Target, a bacterial serine acetyltransferase: MINSYEAYMEYLNADKRALRVGDSFRDKFFHPIWKYQKLLRTLEYYMNCKRGFISKIVLLFLRYKFQKESIKLGFSISPNSCDMGLELGHYGDIIVNGKAKIGKNCTIAGAGILIGEDLKNPNAPTIGNNCYIGPGAKIIGNITIAEGTTIAANAVVIKNIIEPYTTYGGIPAKKISDKSVKQQ

Starting binder, a 65-residue minibinder: EDYEEELKATPEEDAKHFLNFLYNNRDKFGKFSPEQQEKLDKIFKLGFYFVFDDDDEDIDFDDFV

Predicted structure:
């Protein structure tokens, strides 16, 4: 969670590295994912760290801009759900429930991803560090996903994943490899 | 493109009206020194640009808070 200016800068730098953003003119002005993630972290910083009426006015502008950019990209991602080093891999529908906790250096690779509550059993997933979530994946319920897990494209994960650095796929998801796209 | 116009016309106009209301009534939310009032006016000007301009801008609001 961003709890200081120093943490805010750390989150920005970690996200920038995760997205492989350079300093080119193109990356500065034509990187919609990086623009979105800067805005997400700035919003988190003001929500968590800034006080007073003037800061609340800034927060209103940040919230409106964040909503506008979220709609453009198809993202529904609650602030304070994703730790540092986040890679949102592609525009398109990515839905992360506000009760979800997503660890450091995770990749949410593309469109059609839902990380959400079970309708009958409230609470959302806790996802470990260094996970890869493939396009079209659904991760649902009060479950824990071990660090380093790869979730294959279109997988439906409804049970805990305890063994780290493995790959799960299918509907419902089952272990399909002792390897992960992520490295320790 | 048609849904892009729909999004701009409805929620953006509502946001502008609300933020303009706050701006026009800013002196009713507290007593501000002339220096604080100038900071607040600048934040609204930059904020309107930030939200309603389609250009990407790195605005550091900390300079004004």
């Amino acid at each position: 969670m961003i709890n200081s200016y120093e943490a805010y800068m750390e989150y920005l730098n970690a996200d920038k590295r995760a997205l492989r953003v350079g300093d080119s003119f193109r990356d500065k002005f034509f990187h919609p994912i990086w623009k979105y993630q800067k805005l997400l972290r700035t919003l988190e910083y003001y929500m968590n760290c800034k006080r007073g009426f003037i800061s609340k006015i800034v927060l209103l502008f940040l919230r409106y801009k964040f909503q506008k950019e979220s709609i453009k990209l198809g993202f529904s991602i609650s602030p304070n759900s994703c730790d540092m080093g986040l890679e949102l891999g592609h525009y398109g529908d990515i839905i992360v429930n506000g009760k979800a906790k997503i660890g450091k250096n995770c990749t949410i690779a593309g469109a059609g991803i839902l990380i959400g509550e079970d309708l009958k059993n409230p609470n959302a997933p806790t996802i470990g560090n260094n996970c890869y979530i493939g396009p079209g994946a659904k991760i649902i319920g009060n479950i824990t996903i071990a660090e380093g897990t790869t979730i294959a494209a279109n997988a439906v994960v409804i049970k805990n994943i305890i063994e780290p650095y493995t790959t799960y796929g299918g509907i419902p998801a089952k272990k399909i490899s002792d390897k992960s796209v992520k490295q320790q | 493109e048609d849904y892009e116009e729909e999004l701009k016309a409805t929620p953006e106009e509502d946001a502008k009206h609300f933020l303009n209301f706050l701006y026009n009534n800013r002196d009713k939310f507290g007593k501000f020194s002339p220096e604080q009032q100038e900071k607040l006016d600048k934040i609204f000007k930059l904020g309107f640009y930030f939200v309603f301009d389609d250009d990407d801008e790195d605005i550091d609001f900390d300079d004004f808070v």

The site is a mostly helical surface of the target. Its core is a greasy strip formed by Phe53, Ile54, Ile57, Val58, Leu60, Phe61, Leu62 and Tyr64, bordered by lysines. The starting binder covers the strip with nonpolar side chains from its three helices, while its aspartates pair with the target's Lys38, Lys50 and Lys68. Every structure and outcome described here is computed, and none has been checked by experiment.

Each mutant is built on, and compared with, the best design so far, called the working design. At first this is the starting binder. Edits always refer to binder residues.

The first mutant is Leu19Phe. What it produces, in the prediction, is much weaker binding. Leu19, in helix 1, rests against the target's Leu60, Phe61 and Tyr64, and with phenylalanine the complex has no reliable modelled arrangement. A ring suits such neighbours chemically, so the difficulty may lie in fitting its bulk into this particular version of the interface.

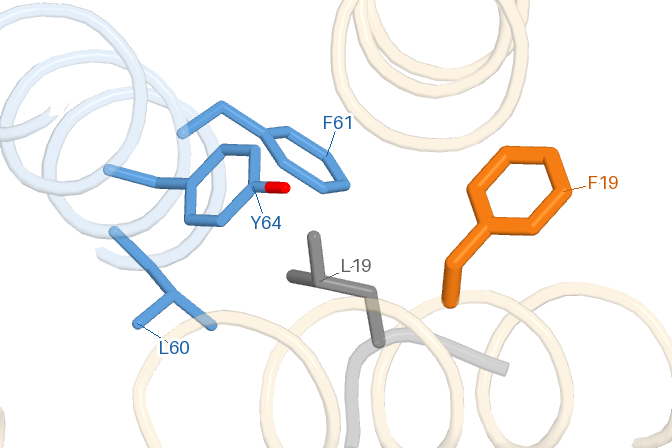
Leu19Phe beside the target's Leu60, Phe61 and Tyr64, with the old side chain in gray, the new one in orange and target residues in blue. Dashes in these pictures mark polar contacts in a single prediction; some don't hold up in repeat predictions, and the text doesn't count them.

Next is Phe52Tyr, after which predicted affinity stands far below that of the working design. Phe52, in helix 2, only grazes the target's Lys68, yet adding a hydroxyl leaves the binder's placement uncertain. So slight a contact does not explain the loss.

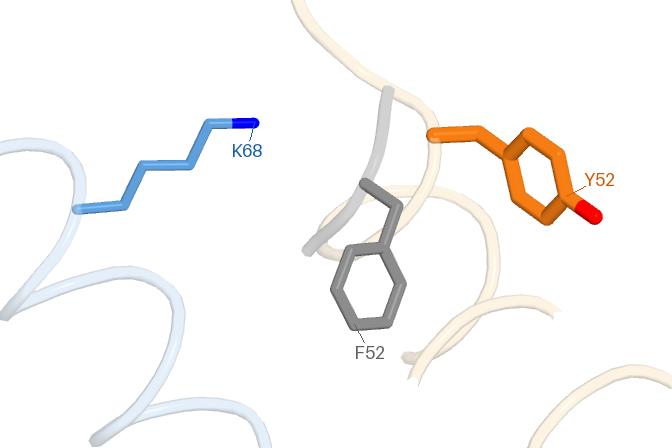
Phe52Tyr near the target's Lys68.

Given Leu7Tyr/Val65Thr, the mutant is expected to fall short of the working design. Leu7 lies in a loop with no lasting target contact, while Val65, the binder's last residue, leans on the target's Ile54 and Ser55. No dependable complex emerges. Threonine swaps a methyl for a hydroxyl and may weaken that nonpolar contact, but the edits cannot be judged separately.

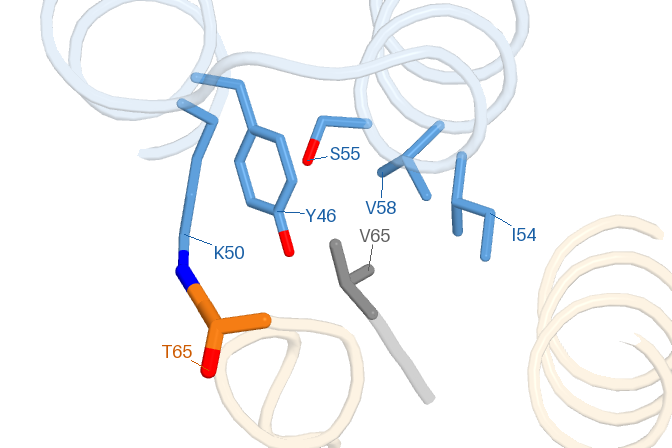
Val65Thr with the target's Tyr46, Lys50, Ile54, Ser55 and Val58.

Phe18Tyr/Val51Ile produces much weaker predicted binding. Phe18, in helix 1, lies on the target's Leu60 and Tyr64. Val51, in helix 2, fits against the target's Phe61 and Tyr64 and makes a backbone hydrogen bond to Lys68. The mutant cannot be placed with confidence. Both edits enlarge side chains that meet the same target tyrosine, so crowding is plausible from either.

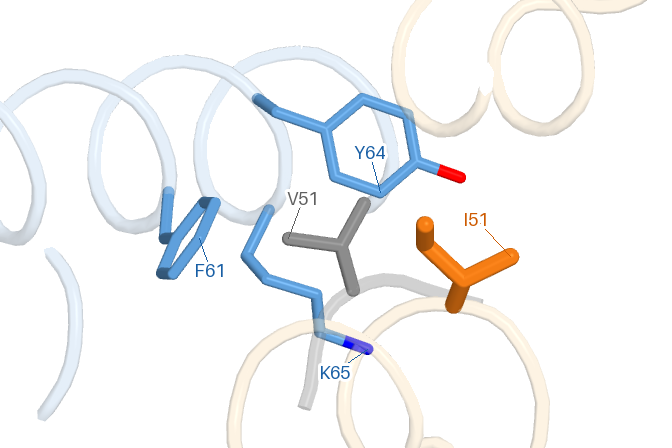
Val51Ile among the target's Phe61, Tyr64 and Lys65.

After Val51Tyr, computed affinity stands far below that of the working design. A large ring replaces the small branched side chain next to the target's Phe61 and Tyr64, and no trustworthy binding position is found. This edit comes alone, and it suggests that the space here is too tight for tyrosine.

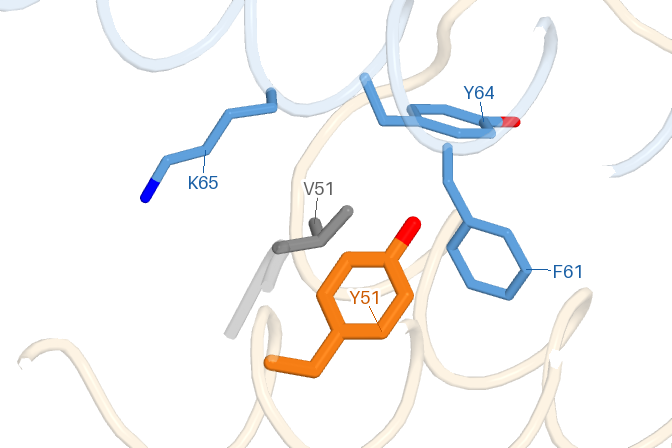
Val51Tyr, overlaid on the working design's complex, with the target's Phe61, Tyr64 and Lys65.

Given Phe44Val, the mutant is expected to fall well short of the working design. Phe44 reaches from helix 2 to the target's Ile57 and Phe61, in the middle of the strip. With valine, the modelled complex is unreliable. The shorter side chain probably leaves a gap, and valine is also a poorer helix former.

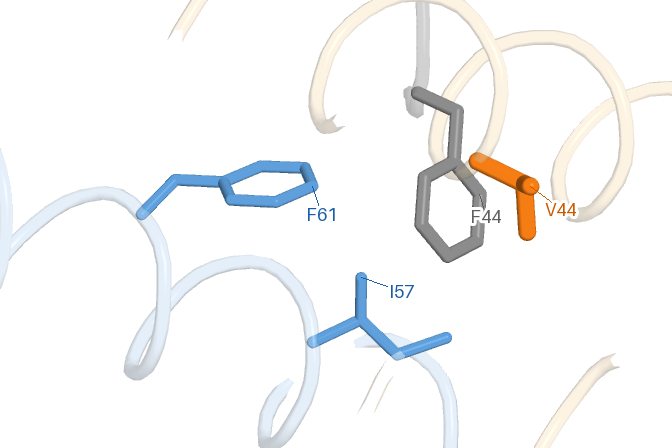
Phe44Val opposite the target's Ile57 and Phe61.

What Asp62Tyr produces is much tighter predicted binding. Asp62, in helix 3, hydrogen-bonds to the target's Tyr46 through both side chain and backbone, and forms a salt bridge with Lys50. Tyrosine gives these up and lies against the target's Lys38 and Thr42 instead.

The change spreads through the interface. The binder's Gln36 now meets the target's Ile54, its Ile43 reaches Phe61, and its Ile59 reaches Phe29. Meanwhile, the binder's Asp58 loses its salt bridge to Lys38, and its Val65 leaves the target's Ile54. A ring can cover the hydrocarbon stem of a lysine and the methyl of a threonine, and this packing, with the accompanying shift, appears to be worth more than the lost polar bonds. The mutant becomes the working design.

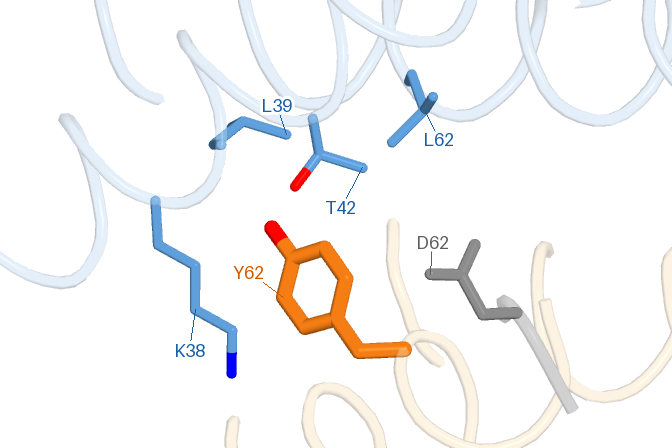
Asp62Tyr, with the old binder overlaid on the new complex, near the target's Lys38, Leu39, Thr42 and Leu62.

Predicted affinity after Leu19Phe/Tyr62Phe stands far below that of the working design. One edit enlarges the side chain facing the target's Leu60, Phe61 and Tyr64, and the other strips the hydroxyl from the ring on Lys38 and Thr42. The binder's position becomes uncertain. Since Leu19Phe has already been costly alone, this does not show that the hydroxyl is needed.

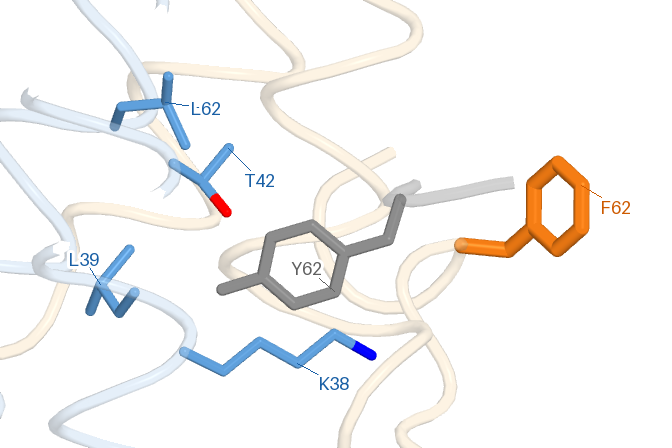
Tyr62Phe, overlaid on the working design's complex, with the target's Lys38, Leu39, Thr42 and Leu62.

Given Phe48Met, the mutant is expected to bind far less well than the working design. Phe48, in helix 2, now makes only glancing contact with the target's Phe61, but methionine yields no convincing complex. That contact hardly accounts for the result. The rigid ring may help hold neighbouring side chains in place.

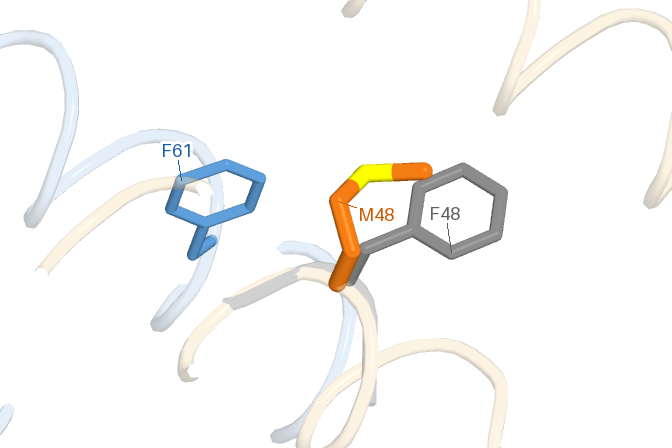
Phe48Met next to the target's Phe61.

Phe18Ala/Phe61Ile produces much weaker modelled binding. The binder's Phe18 covers the target's Leu60, and the binder's own Phe61, in helix 3, sits on the target's Val58 and Leu62. With both rings gone, no reliable placement remains. Lost nonpolar surface is a likely cause, though each edit's share is unknown.

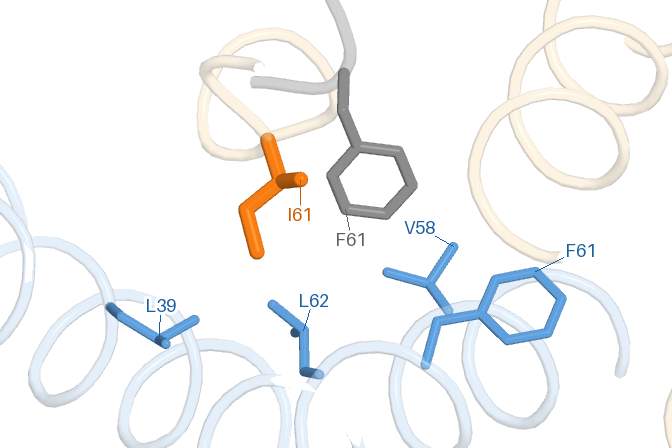
The binder's Phe61Ile with the target's Leu39, Val58, Phe61 and Leu62.

After Leu19Phe/Val65Ile, predicted affinity stands above that of the working design. Phe19 keeps leucine's partners, the target's Leu60, Phe61 and Tyr64. Val65 was resting on the target's Val58; isoleucine retains this contact, adds packing against Tyr46 and makes a backbone hydrogen bond to it. The binder's Lys39 also settles against the target's Ile54.

The new contacts at the tail suggest a benefit from isoleucine, but no mutant isolates it. Phenylalanine at 19, present in two earlier losses, is accommodated alongside Tyr62 and Ile65, so its effect seems to depend on the rest of the binder. Both edits pass into the working design.

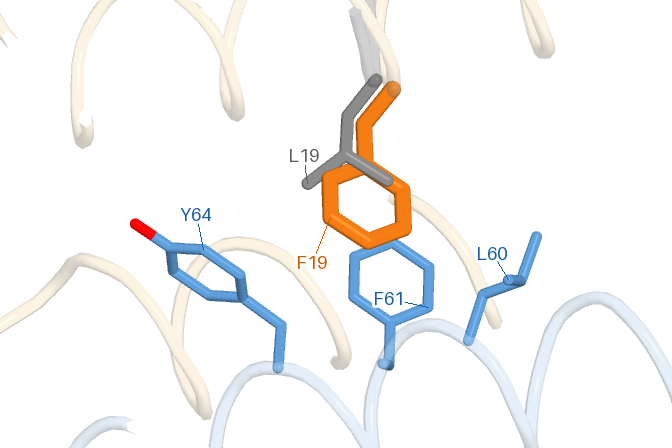
Leu19Phe against the target's Leu60, Phe61 and Tyr64.

Given Gly47Arg/Phe61Met, the mutant is expected to fall far short of the working design. Gly47, in helix 2, just brushes the target's Phe61, and the binder's Phe61 rests on the target's Leu62. The resulting complex is poorly defined. Arginine brings bulk and charge to the greasy strip, and methionine removes a ring, so either could be responsible.

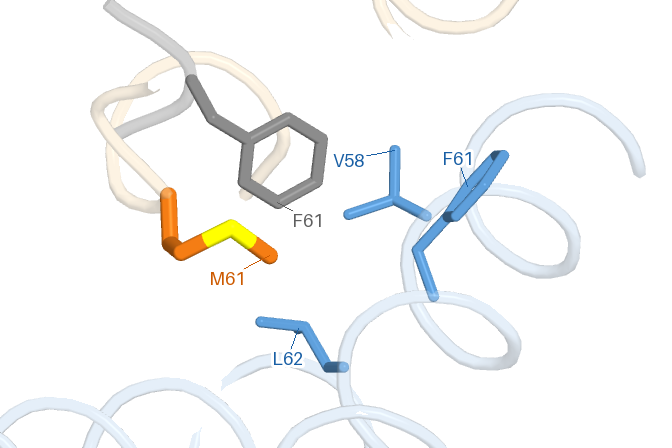
The binder's Phe61Met, overlaid on the working design's complex, with the target's Val58, Phe61 and Leu62.

What Leu40Phe/Ile43Tyr produces, in the prediction, is much weaker binding. Both positions are in helix 2, with Leu40 on the target's Phe53 and Ile54, and Ile43 on its Val58 and Phe61. The mutant has no dependable position on the target. Two rings a turn apart may overfill a surface that the aliphatic side chains already fit.

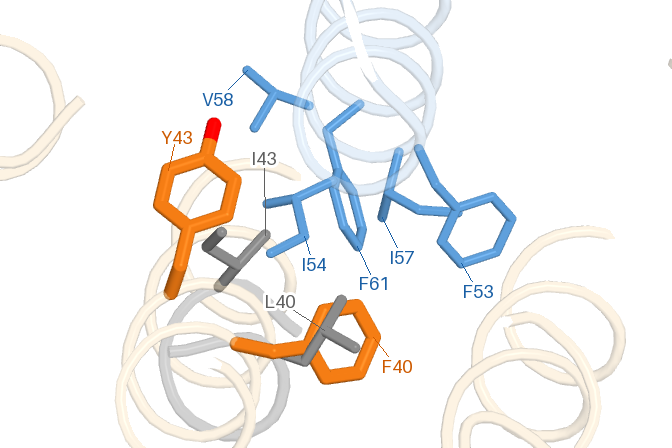
Leu40Phe/Ile43Tyr along the target's Phe53, Ile54, Ile57, Val58 and Phe61.

Computed affinity after Ile59Asp/Asp63Glu stands about level with that of the working design. Neither of these helix 3 positions holds a steady target contact beforehand. Asp59 gains a salt bridge to the target's Lys38, while Glu63 stays unengaged. An exposed ion pair often earns little because water competes for both charges, which may be the case here. The edits are not kept.

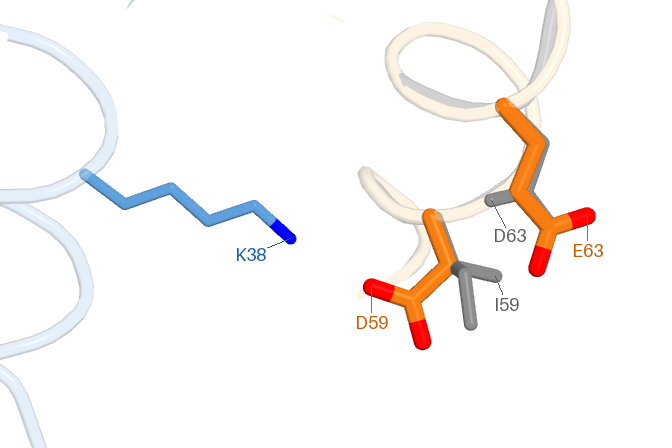
Ile59Asp/Asp63Glu near the target's Lys38.

Given Phe48Met again, now alongside Phe19 and Ile65, the mutant is expected to fall well short of the working design. Methionine lies against the target's Phe61, as phenylalanine does, but other contacts change. The binder's Lys39 leaves the target's Ile54, its Leu40 leaves Phe53, and its Asp54 comes close to the like-charged Glu69. This suggests that the ring at 48 helps seat helix 2 as a whole.

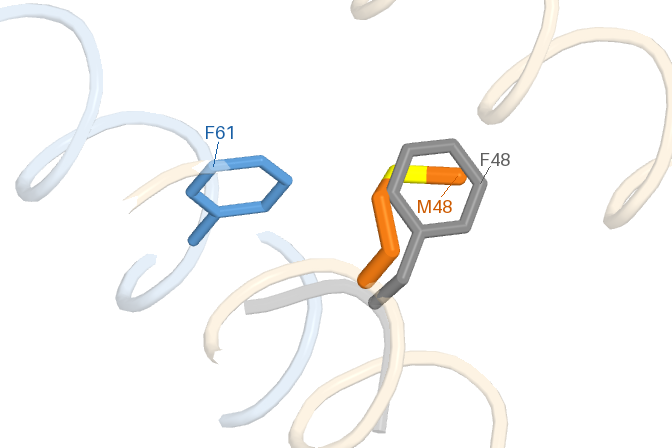
Phe48Met facing the target's Phe61.

Tyr62Glu/Ile65Val produces much weaker predicted binding. Glutamate replaces the ring on the target's Lys38 and Thr42, and valine shortens the side chain on its Tyr46 and Val58. No reliable complex is obtained. The lost ring is a natural suspect, since an acid at 62 also did worse in the starting binder. However, every mutant pairing Phe19 with Val65 has fared badly, so the tail edit may matter too.

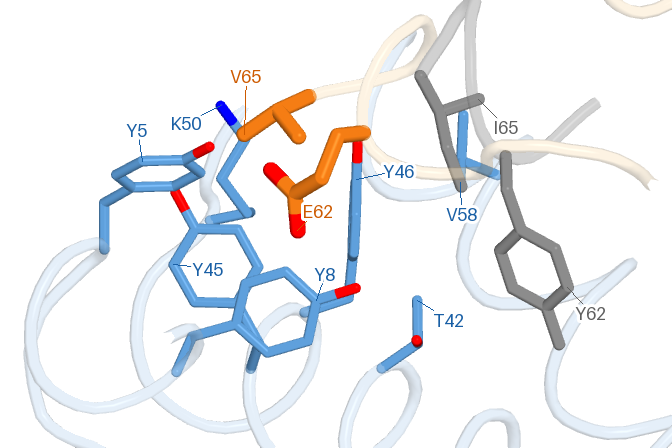
Tyr62Glu/Ile65Val, overlaid on the working design's complex, with target residues including Thr42, Tyr46, Lys50 and Val58.

The best design overall carries Leu19Phe/Asp62Tyr/Val65Ile. Its interface is modelled with confidence, and it is predicted to bind far better than the starting binder.

Final sequence: EDYEEELKATPEEDAKHFFNFLYNNRDKFGKFSPEQQEKLDKIFKLGFYFVFDDDDEDIDFYDFI

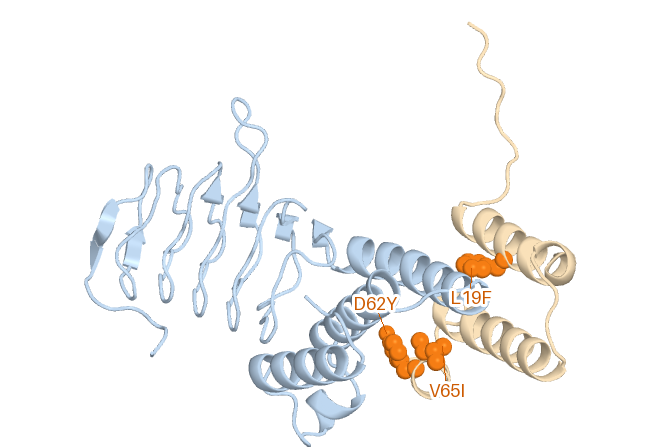
The final complex, with the target in pale blue, the binder in pale orange and the side chains that differ from the start as orange spheres.

For this target, the predictions favor closely fitted nonpolar cover of the strip from Phe53 to Tyr64. Binder helix 2 carries much of it, with aliphatic side chains at 40 and 43, phenylalanine at 44 and 48, and a small valine at 51. Phe50, never edited, adds packing on the target's Leu39, Leu62 and Lys65. The binder's Phe18 and Phe61 flank this core and are best retained, although they were only changed in paired edits.

At the edge of the site, the predictions favor tyrosine at binder position 62, lying on the target's Lys38 and Thr42. They also favor isoleucine at 65, reaching the target's Tyr46, together with phenylalanine at 19.

They disfavor replacing the rings at 44 and 48 with smaller or more flexible side chains, putting tyrosine at 51 or 52, and introducing Phe19 without regard to the rest of the binder. Paired edits also caution against added bulk at 40, 43 and 47. The bordering lysines may seem to invite acidic partners, but the added salt bridge brings no predicted gain, and the largest improvement comes from trading an acid for an aromatic ring.